# Fitting a nanobody to an aromatic ring hydroxylase

A surface that mixes aliphatic and aromatic side chains with charged groups and exposed backbone sets a binder two tasks: to cover the nonpolar atoms closely, and to compensate any polar group it cuts off from water. The site in this case, formed by helices and loops of a bacterial aromatic ring hydroxylase, was such a surface. Every structure and every statement about binding here came from computational prediction, without experimental measurement.

Target sequence, possibly a single domain of the protein: MVKKEDVMAKLKEVIDPEIGFSIVDLGLIYNVDIQNQGKKIVVDMTLTVKGCPLQYALTNMAKQKVEELEGVEEAVINLVWDPPWNPSMISDELKKRFGYATEDGK

Starting nanobody: QVQLVEYGGGSVQAGGYLRLSCVASGSTPRIGLMGWYRQAPGKERELVASIFSNGAAWYADSVKGRFTISRDNAKNTVYLQMNSLKPEDTAVYYCAALGGNRDYEAYWGQGTQVTVSS

Predicted complex (target, then binder):
Amino acid sequence: MVKKEDVMAKLKEVIDPEIGFSIVDLGLIYNVDIQNQGKKIVVDMTLTVKGCPLQYALTNMAKQKVEELEGVEEAVINLVWDPPWNPSMISDELKKRFGYATEDGK
Amino acid sequence: QVQLVEYGGGSVQAGGYLRLSCVASGSTPRIGLMGWYRQAPGKERELVASIFSNGAAWYADSVKGRFTISRDNAKNTVYLQMNSLKPEDTAVYYCAALGGNRDYEAYWGQGTQVTVSS
């Protein structure tokens, strides 16, 4: 049965075209709900700006990536806007590489 | 290989202003995040401000309302406008950048001194 970790790994392959970072690392994935014994995946996702002209391309790419998982028959991507995205939502990996550099700058 | 070079450091009196810039050159992958760290003598390096290529910016509480970060994506340049400077802002300021899809390679400048006197 598909696990949340498998879904997140697939979503990490989806790149925000304005920033060039993964939608997972930007903190755009608010929730993953696994339904029908792993056959249906519901993802709550946001964008860095409301009304982005590429929103349908990005959500469709996320849907397609999740549907590549073995056993998944359908992925539903819900665009949500509450809470609004802000830069503090980035992943611990991005924070570590940029925000938690050691005193020697590495 | 990316090189970051800082400009605009110097000495000013408290209440003054400075504008720092940092130019990224070389073999530059997409640079999604740029920003500024500072390090005062005897203190740990701290992130001051950062800005994504889409213009979304973050500020440390100690500089909110006084510092403004901006960037020019066409020139791969980030700016820090530093107003209402205080002696505690005295530090070496380092430019930082994060680029590359998923690999997120970090780049650092050599630093520029900012000194704010009473």

Residues were numbered sequentially along each chain, with no antibody numbering scheme. Each candidate was made from, and compared with, the incumbent, the best design up to that point.

## G32L and G35Y

The first candidate enlarged two CDR1 glycines through G32L and G35Y, and was predicted to bind worse. Gly32 had lain at the edge of target Ile19 and Phe21, and Gly35 had just reached target Phe98. The candidate gave no reliable bound structure, so crowding at either position was only a possible explanation.

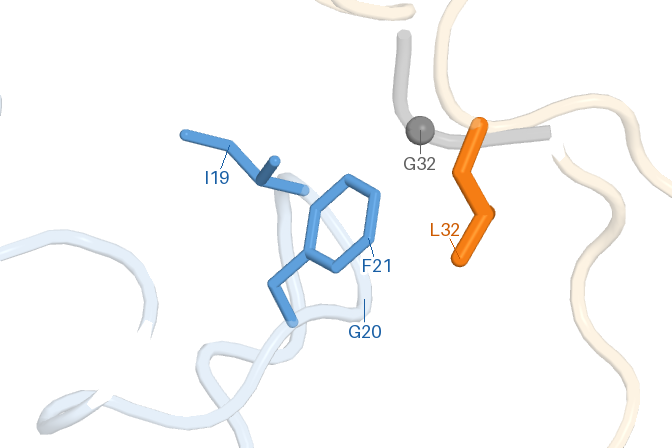
G32L beside target Ile19, Gly20 and Phe21, with the old side chain gray, the new one orange and the target's residues blue. In every panel, a dashed line is a polar contact in that particular model; the text goes by what most predictions agree on, which may be fewer bonds.

## M34L and L98V

Pairing M34L in CDR1 with L98V in CDR3 was expected to hurt. Met34 had hardly met the target, whereas Leu98 had rested against target Phe21, Arg97 and Phe98. A shorter valine might not have spanned those residues, but the complex could not be modelled with confidence.

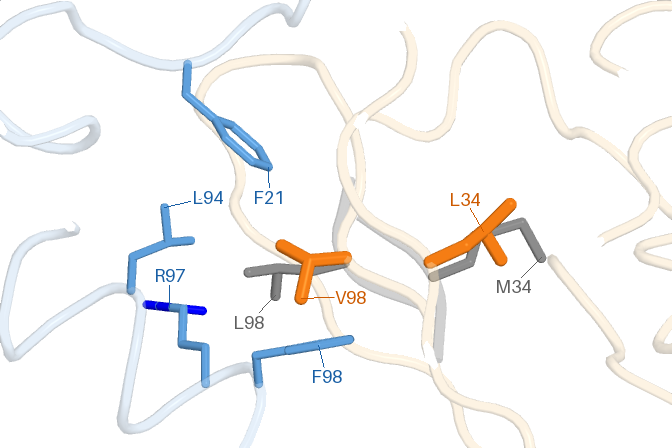
L98V and M34L, with target Phe21, Leu94, Arg97 and Phe98.

## N101M

With N101M in CDR3, predicted binding was about unchanged. Asn101 had grazed target Ile15 and Gly20, and methionine settled against Ile15. Meanwhile, binder Arg102 left target Glu13, and binder Asp103 lost its backbone hydrogen bond to target Arg97. Gain and losses may have cancelled, and the incumbent stayed.

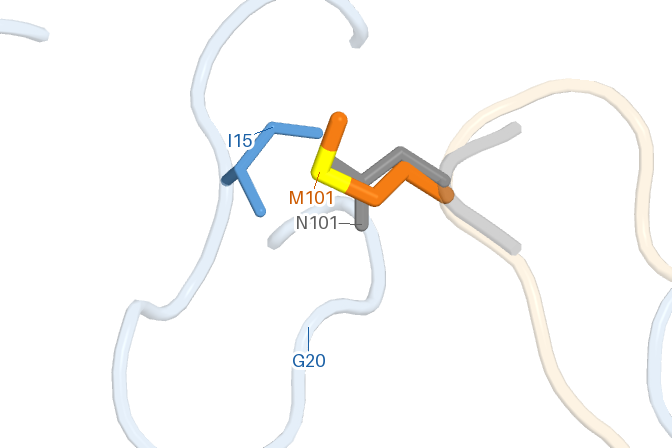
N101M near target Ile15 and Gly20.

## Y104M

The CDR3 substitution Y104M was predicted to weaken binding. Tyr104 had lain against target Phe21, Asp25, Glu93, Leu94 and Arg97, with hydrogen bonds to Asp25 and the backbone of Ser22, and another from its own backbone to Arg97. Methionine, lacking both ring and hydroxyl, yielded no dependable model of the complex.

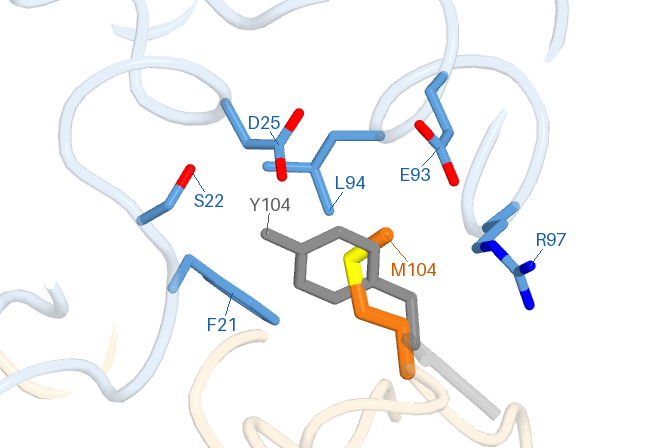
Y104M among target Phe21, Ser22, Asp25, Glu93, Leu94 and Arg97.

## E105D and A106L

A candidate carrying E105D and A106L in CDR3 was predicted to bind better and became the incumbent. Neither acid at position 105 made steady contact with the target. Ala106 had only brushed target Arg97, while leucine reached the ring of target Phe98, although framework Tyr37 lost its hold on target Gly99. Added nonpolar cover for Phe98 was a plausible cause, but neither substitution was tested alone.

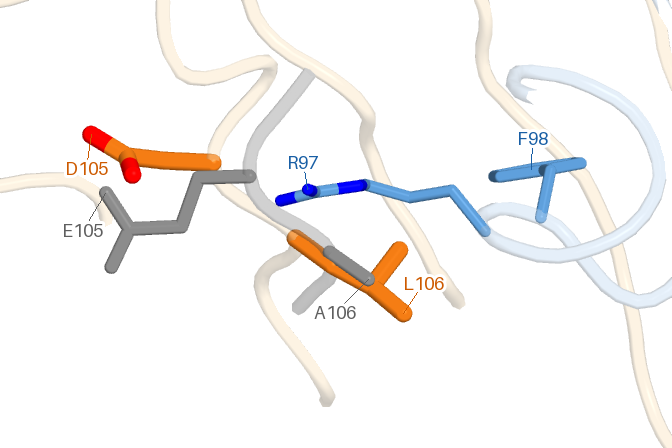
A106L and E105D, with target Arg97 and Phe98.

## L33I and G35D

L33I and G35D, both in CDR1, were together expected to hurt severely. Leu33 had bridged target Phe21 and Phe98, with Gly35 at the margin of Phe98. Isoleucine moved a branch next to the backbone, and aspartate introduced a charge near a nonpolar ring. With no trustworthy bound structure, the blame could not be apportioned.

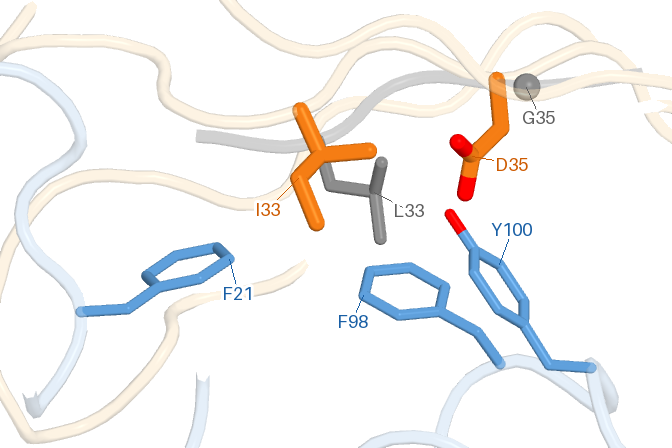
L33I and G35D near target Phe21, Phe98 and Tyr100.

## S53A and Y104H

Combining S53A in CDR2 with Y104H gave a candidate predicted to bind worse. Alanine lost the hydrogen bond from Ser53 to the backbone of target Glu18. Histidine kept its hold on target Arg97 but gave up the tyrosine's contacts with target Phe21, Ser22, Asp25 and Leu94, suggesting that its ring was too small or too polar. Either loss could have mattered.

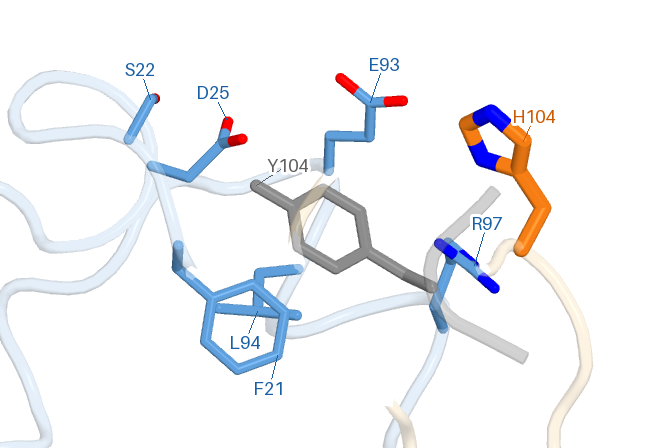
Y104H with target Phe21, Ser22, Asp25, Glu93, Leu94 and Arg97.

## G32K and A57T

G32K in CDR1 and A57T in CDR2 were jointly expected to hurt. Lysine lay along target Ile19, Gly20 and Phe21, while threonine, like alanine, scarcely reached target Pro87. Binder Ala56 gained Pro87, but binder Tyr37 slipped off target Phe98, Phe52 left target Leu26, and Ser53 lost its bond to target Glu18. The new contacts seemed to have displaced more useful ones.

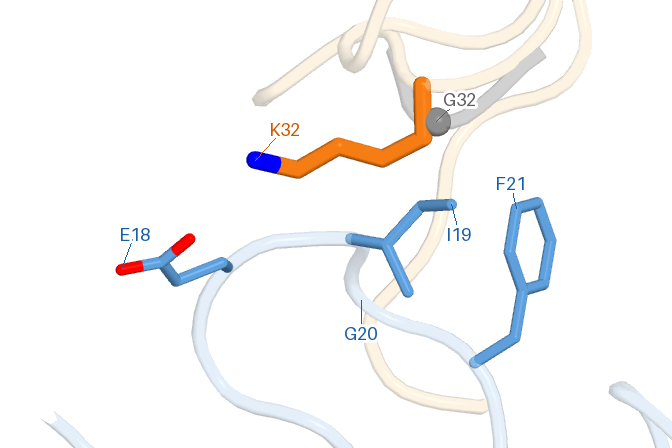
G32K beside target Glu18, Ile19, Gly20 and Phe21.

## F52W

On its own, F52W in CDR2 was predicted to bind far worse. Phe52 had occupied a nonpolar pocket of target Ile19, Phe21, Leu26, Trp85, Pro87 and Ile90. Tryptophan kept those neighbours and added a hydrogen bond to target Tyr100. However, binder Ala56 shifted from target Trp85 to Pro87, Ala96 left target Phe98, and Leu98 left target Arg97. The larger ring may have kept the rest of the nanobody from seating properly.

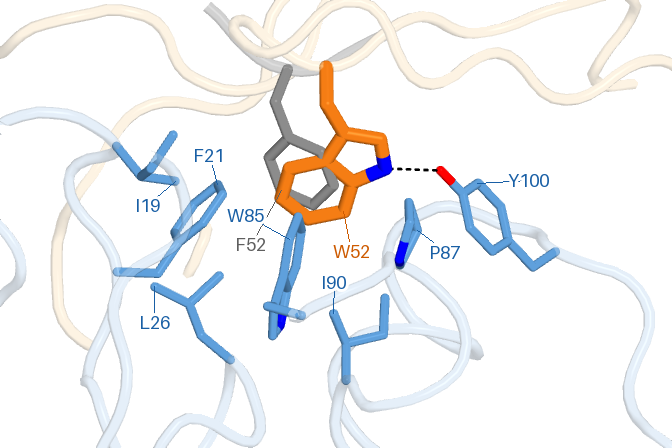
F52W among target Ile19, Phe21, Leu26, Trp85, Pro87, Ile90 and Tyr100.

## Y104W

Y104W was expected to help, and this candidate replaced the incumbent. Tryptophan surrendered the tyrosine's hydrogen bonds to target Ser22 and Asp25, but lay against target Phe21, Glu93, Leu94 and Arg97 and kept the backbone bond to Arg97. Binder Asn101 picked up target Phe21 and a hydrogen bond to the Ser22 backbone. Binder Phe52 exchanged target Trp85 and Pro87 for Leu94, and Tyr37 lost target Phe98. A broad ring, able to cover the hydrocarbon stems of charged side chains, apparently mattered more here than a hydroxyl.

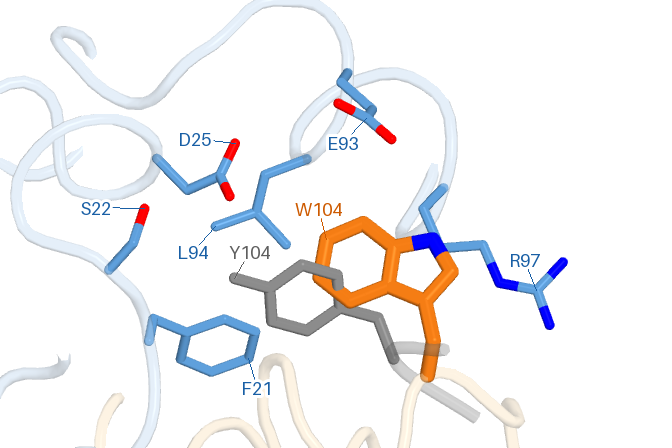
Y104W with target Phe21, Ser22, Asp25, Glu93, Leu94 and Arg97.

## A96G and G100A

Two CDR3 substitutions, A96G and G100A, were together predicted to improve binding, and both were carried forward. Glycine at 96 largely withdrew from target Phe98, while alanine at 100 turned a glancing approach to target Gly20 and Phe21 into close contact. Binder Tyr37 regained Phe98 and Phe52 regained target Trp85 and Pro87, though Asn101 lost target Ile15, Gly20 and Phe21. The paired changes may have let the core settle, but neither could be credited separately.

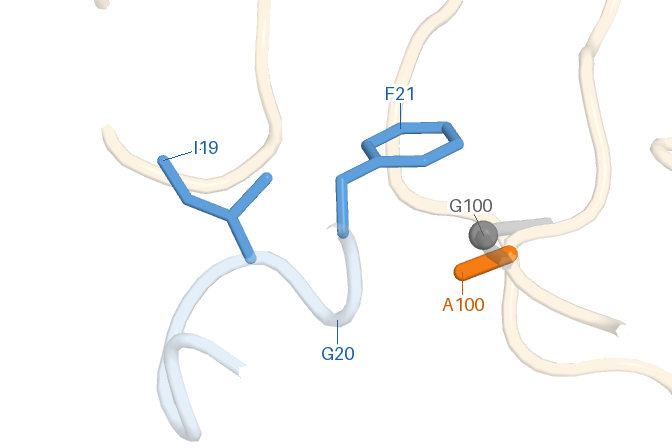
G100A beside target Ile19, Gly20 and Phe21.

## L33F

The single substitution L33F was predicted to bind much worse. Leucine had touched both target Phe21 and Phe98, and phenylalanine kept only Phe98. Binder Phe52 was drawn toward Phe98 and away from target Phe21 and Leu26, while Ser50 lost Phe98. The rigid ring appeared to disturb its neighbour's fit in the pocket.

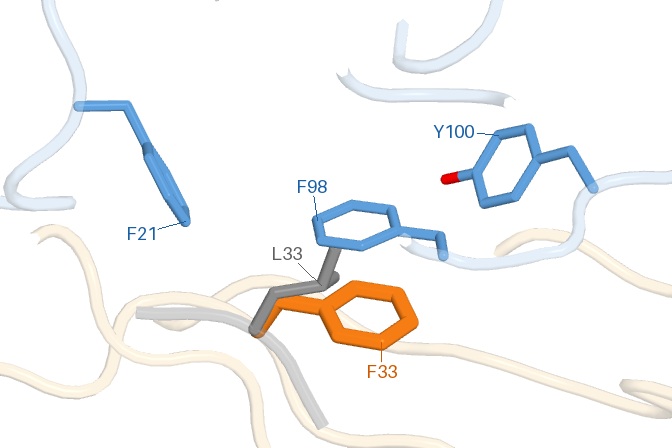
L33F with target Phe21, Phe98 and Tyr100.

## W58F and W104G

A large loss in binding was predicted for W58F in CDR2 combined with W104G. Phenylalanine at 58 still met target Tyr100, as tryptophan had. Glycine at 104 retained the backbone hydrogen bond to target Arg97 but none of the side-chain contacts with target Phe21, Asp25, Glu93, Leu94 and Arg97. That uncovered surface was the likelier cause.

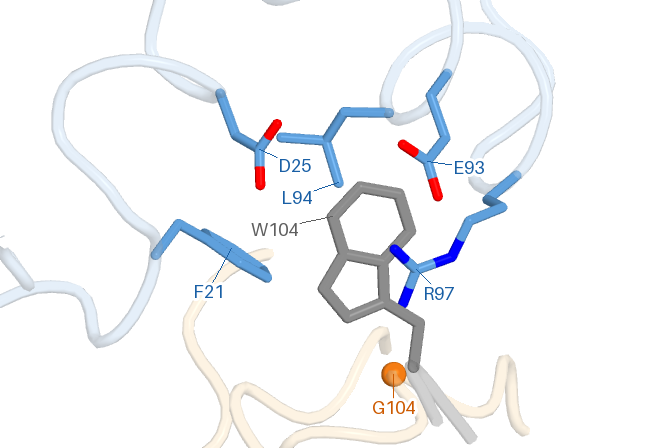
W104G with target Phe21, Asp25, Glu93, Leu94 and Arg97.

## L33W and F52L

The candidate with L33W and F52L was predicted to bind far worse. It enlarged the residue bridging target Phe21 and Phe98 while shrinking the one in the adjoining pocket. No credible complex emerged, so nothing suggested that bulk could be traded between the two positions.

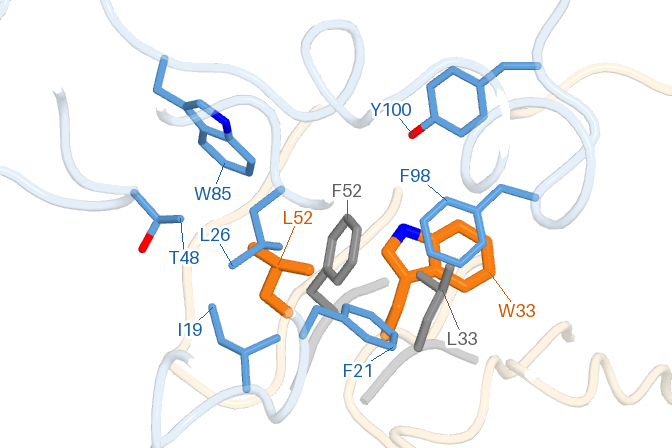
F52L and L33W near target Ile19, Phe21, Leu26, Trp85 and Phe98.

## G99T and W104M

G99T and W104M in CDR3 were expected to hurt. Threonine, like glycine, only skimmed target Phe21. Methionine kept Phe21 and the backbone bond to target Arg97, but no longer covered target Asp25, Glu93, Leu94 or Arg97. Although binder Asp103 gained a backbone bond to Arg97, the narrow chain again seemed a poor replacement for a ring.

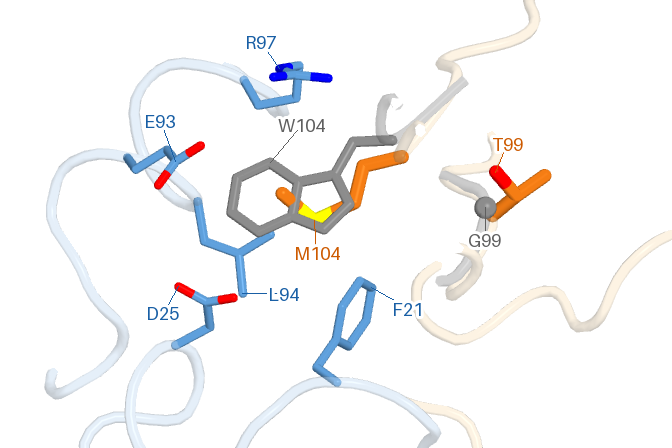
W104M and G99T, with target Phe21, Asp25, Glu93, Leu94 and Arg97.

## L98F and D103S

Introducing L98F and D103S into CDR3 was expected to hurt greatly. Phenylalanine kept the leucine's contacts with target Phe21, Arg97 and Phe98 and added Leu94. Where aspartate had barely reached Arg97, serine formed a backbone hydrogen bond to it. These apparent gains did not explain the outcome.

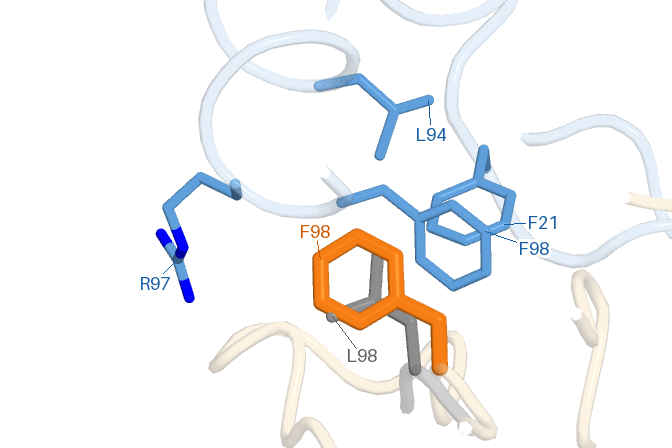
L98F among target Phe21, Leu94, Arg97 and Phe98.

## A97F and A100S

With A97F and A100S in CDR3, the nanobody was predicted to bind worse. Position 97 stayed marginal to target Phe98 despite its new ring. Ser100 preserved the alanine's contacts with target Gly20 and Phe21 and added a hydrogen bond to the Gly20 backbone. The contacts offered no clear reason for the decline.

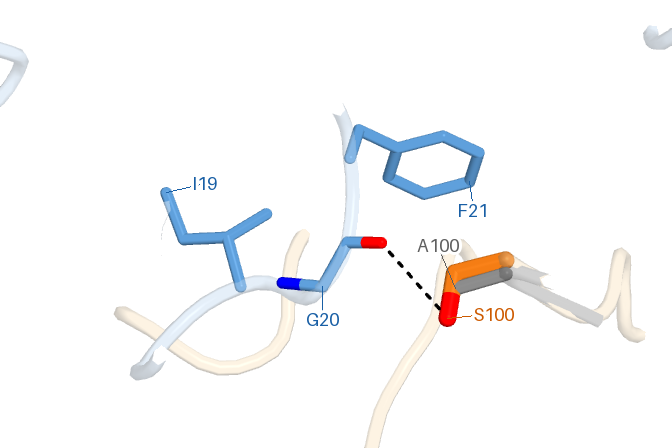
A100S beside target Ile19, Gly20 and Phe21.

## L33I and F52Y

L33I together with F52Y was predicted to bind much worse. Isoleucine kept target Phe21 and Phe98 and reached Leu94. Tyrosine stayed in the pocket but lost target Phe21 and Leu94, and binder Ala56 left target Pro87. The hydroxyl found no hydrogen-bond partner on the target, a likely cost in nonpolar surroundings, though isoleucine may have shared the blame.

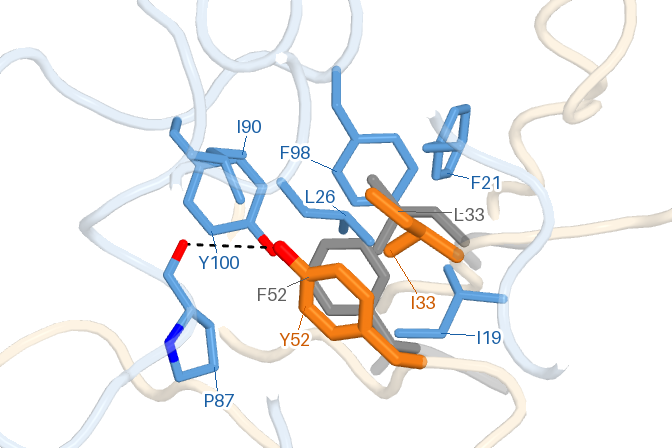
F52Y and L33I, with target Ile19, Phe21, Leu26, Pro87, Ile90 and Phe98.

## S53R and G96F

The pair S53R and G96F was expected to hurt substantially. Arginine leaned on target Ile19 in place of serine's hydrogen bond to the Glu18 backbone. Phenylalanine at 96 pressed against target Phe98, but framework Tyr37 and Leu47 lost that ring and Leu33 lost target Phe21. New hydrogen bonds from binder Tyr37 to the backbone of target Gly99, and from Trp58 to target Tyr100, evidently did not compensate.

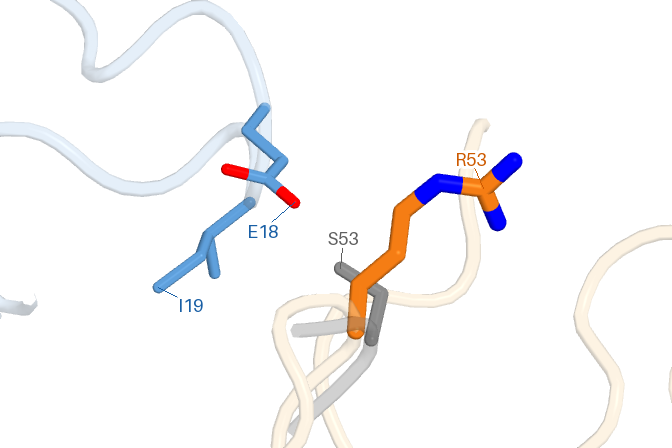
S53R beside target Glu18 and Ile19.

## The resulting design

The best design overall carried A96G, G100A, Y104W, E105D and A106L, all in CDR3. It was predicted to bind far better than the starting nanobody, and its interface was modelled with confidence.

Final nanobody: QVQLVEYGGGSVQAGGYLRLSCVASGSTPRIGLMGWYRQAPGKERELVASIFSNGAAWYADSVKGRFTISRDNAKNTVYLQMNSLKPEDTAVYYCGALGANRDWDLYWGQGTQVTVSS

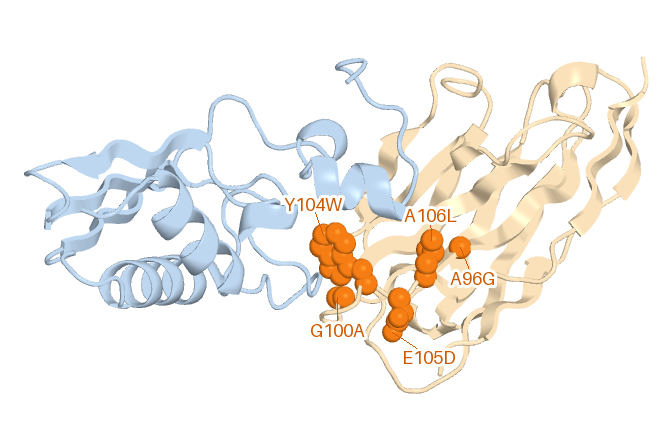
The whole final complex, with the target pale blue, the binder pale orange and the side chains that differ from the start as orange spheres.

## What the target wanted from a binder

The predictions favored a closely fitted nonpolar interface built around target Phe21 and Phe98. Binder Leu33 and Leu98 each bridged those rings, while Tyr37, Leu47, Ser50 and Leu106 surrounded Phe98. Phenylalanine was the preferred residue at 52, in the pocket lined by target Ile19, Leu26, Trp85, Pro87 and Ile90. Position 104 called for a broad aromatic side chain, with tryptophan ahead of tyrosine, to cover target Phe21, Glu93, Leu94 and Arg97.

At the rim, the favored design kept hydrogen bonds from binder Arg30 and Ser53 to the backbone of the target loop around Glu18, and from Asn54 to target Thr48. It also kept small residues at 32, 35, 96 and 100, although these were varied only in pairs.

The predictions argued against larger rings at 33 or 52 and against smaller side chains at 104. Added contacts alone were a poor guide, since several candidates gained a hydrogen bond or a nonpolar neighbour and were still expected to bind worse.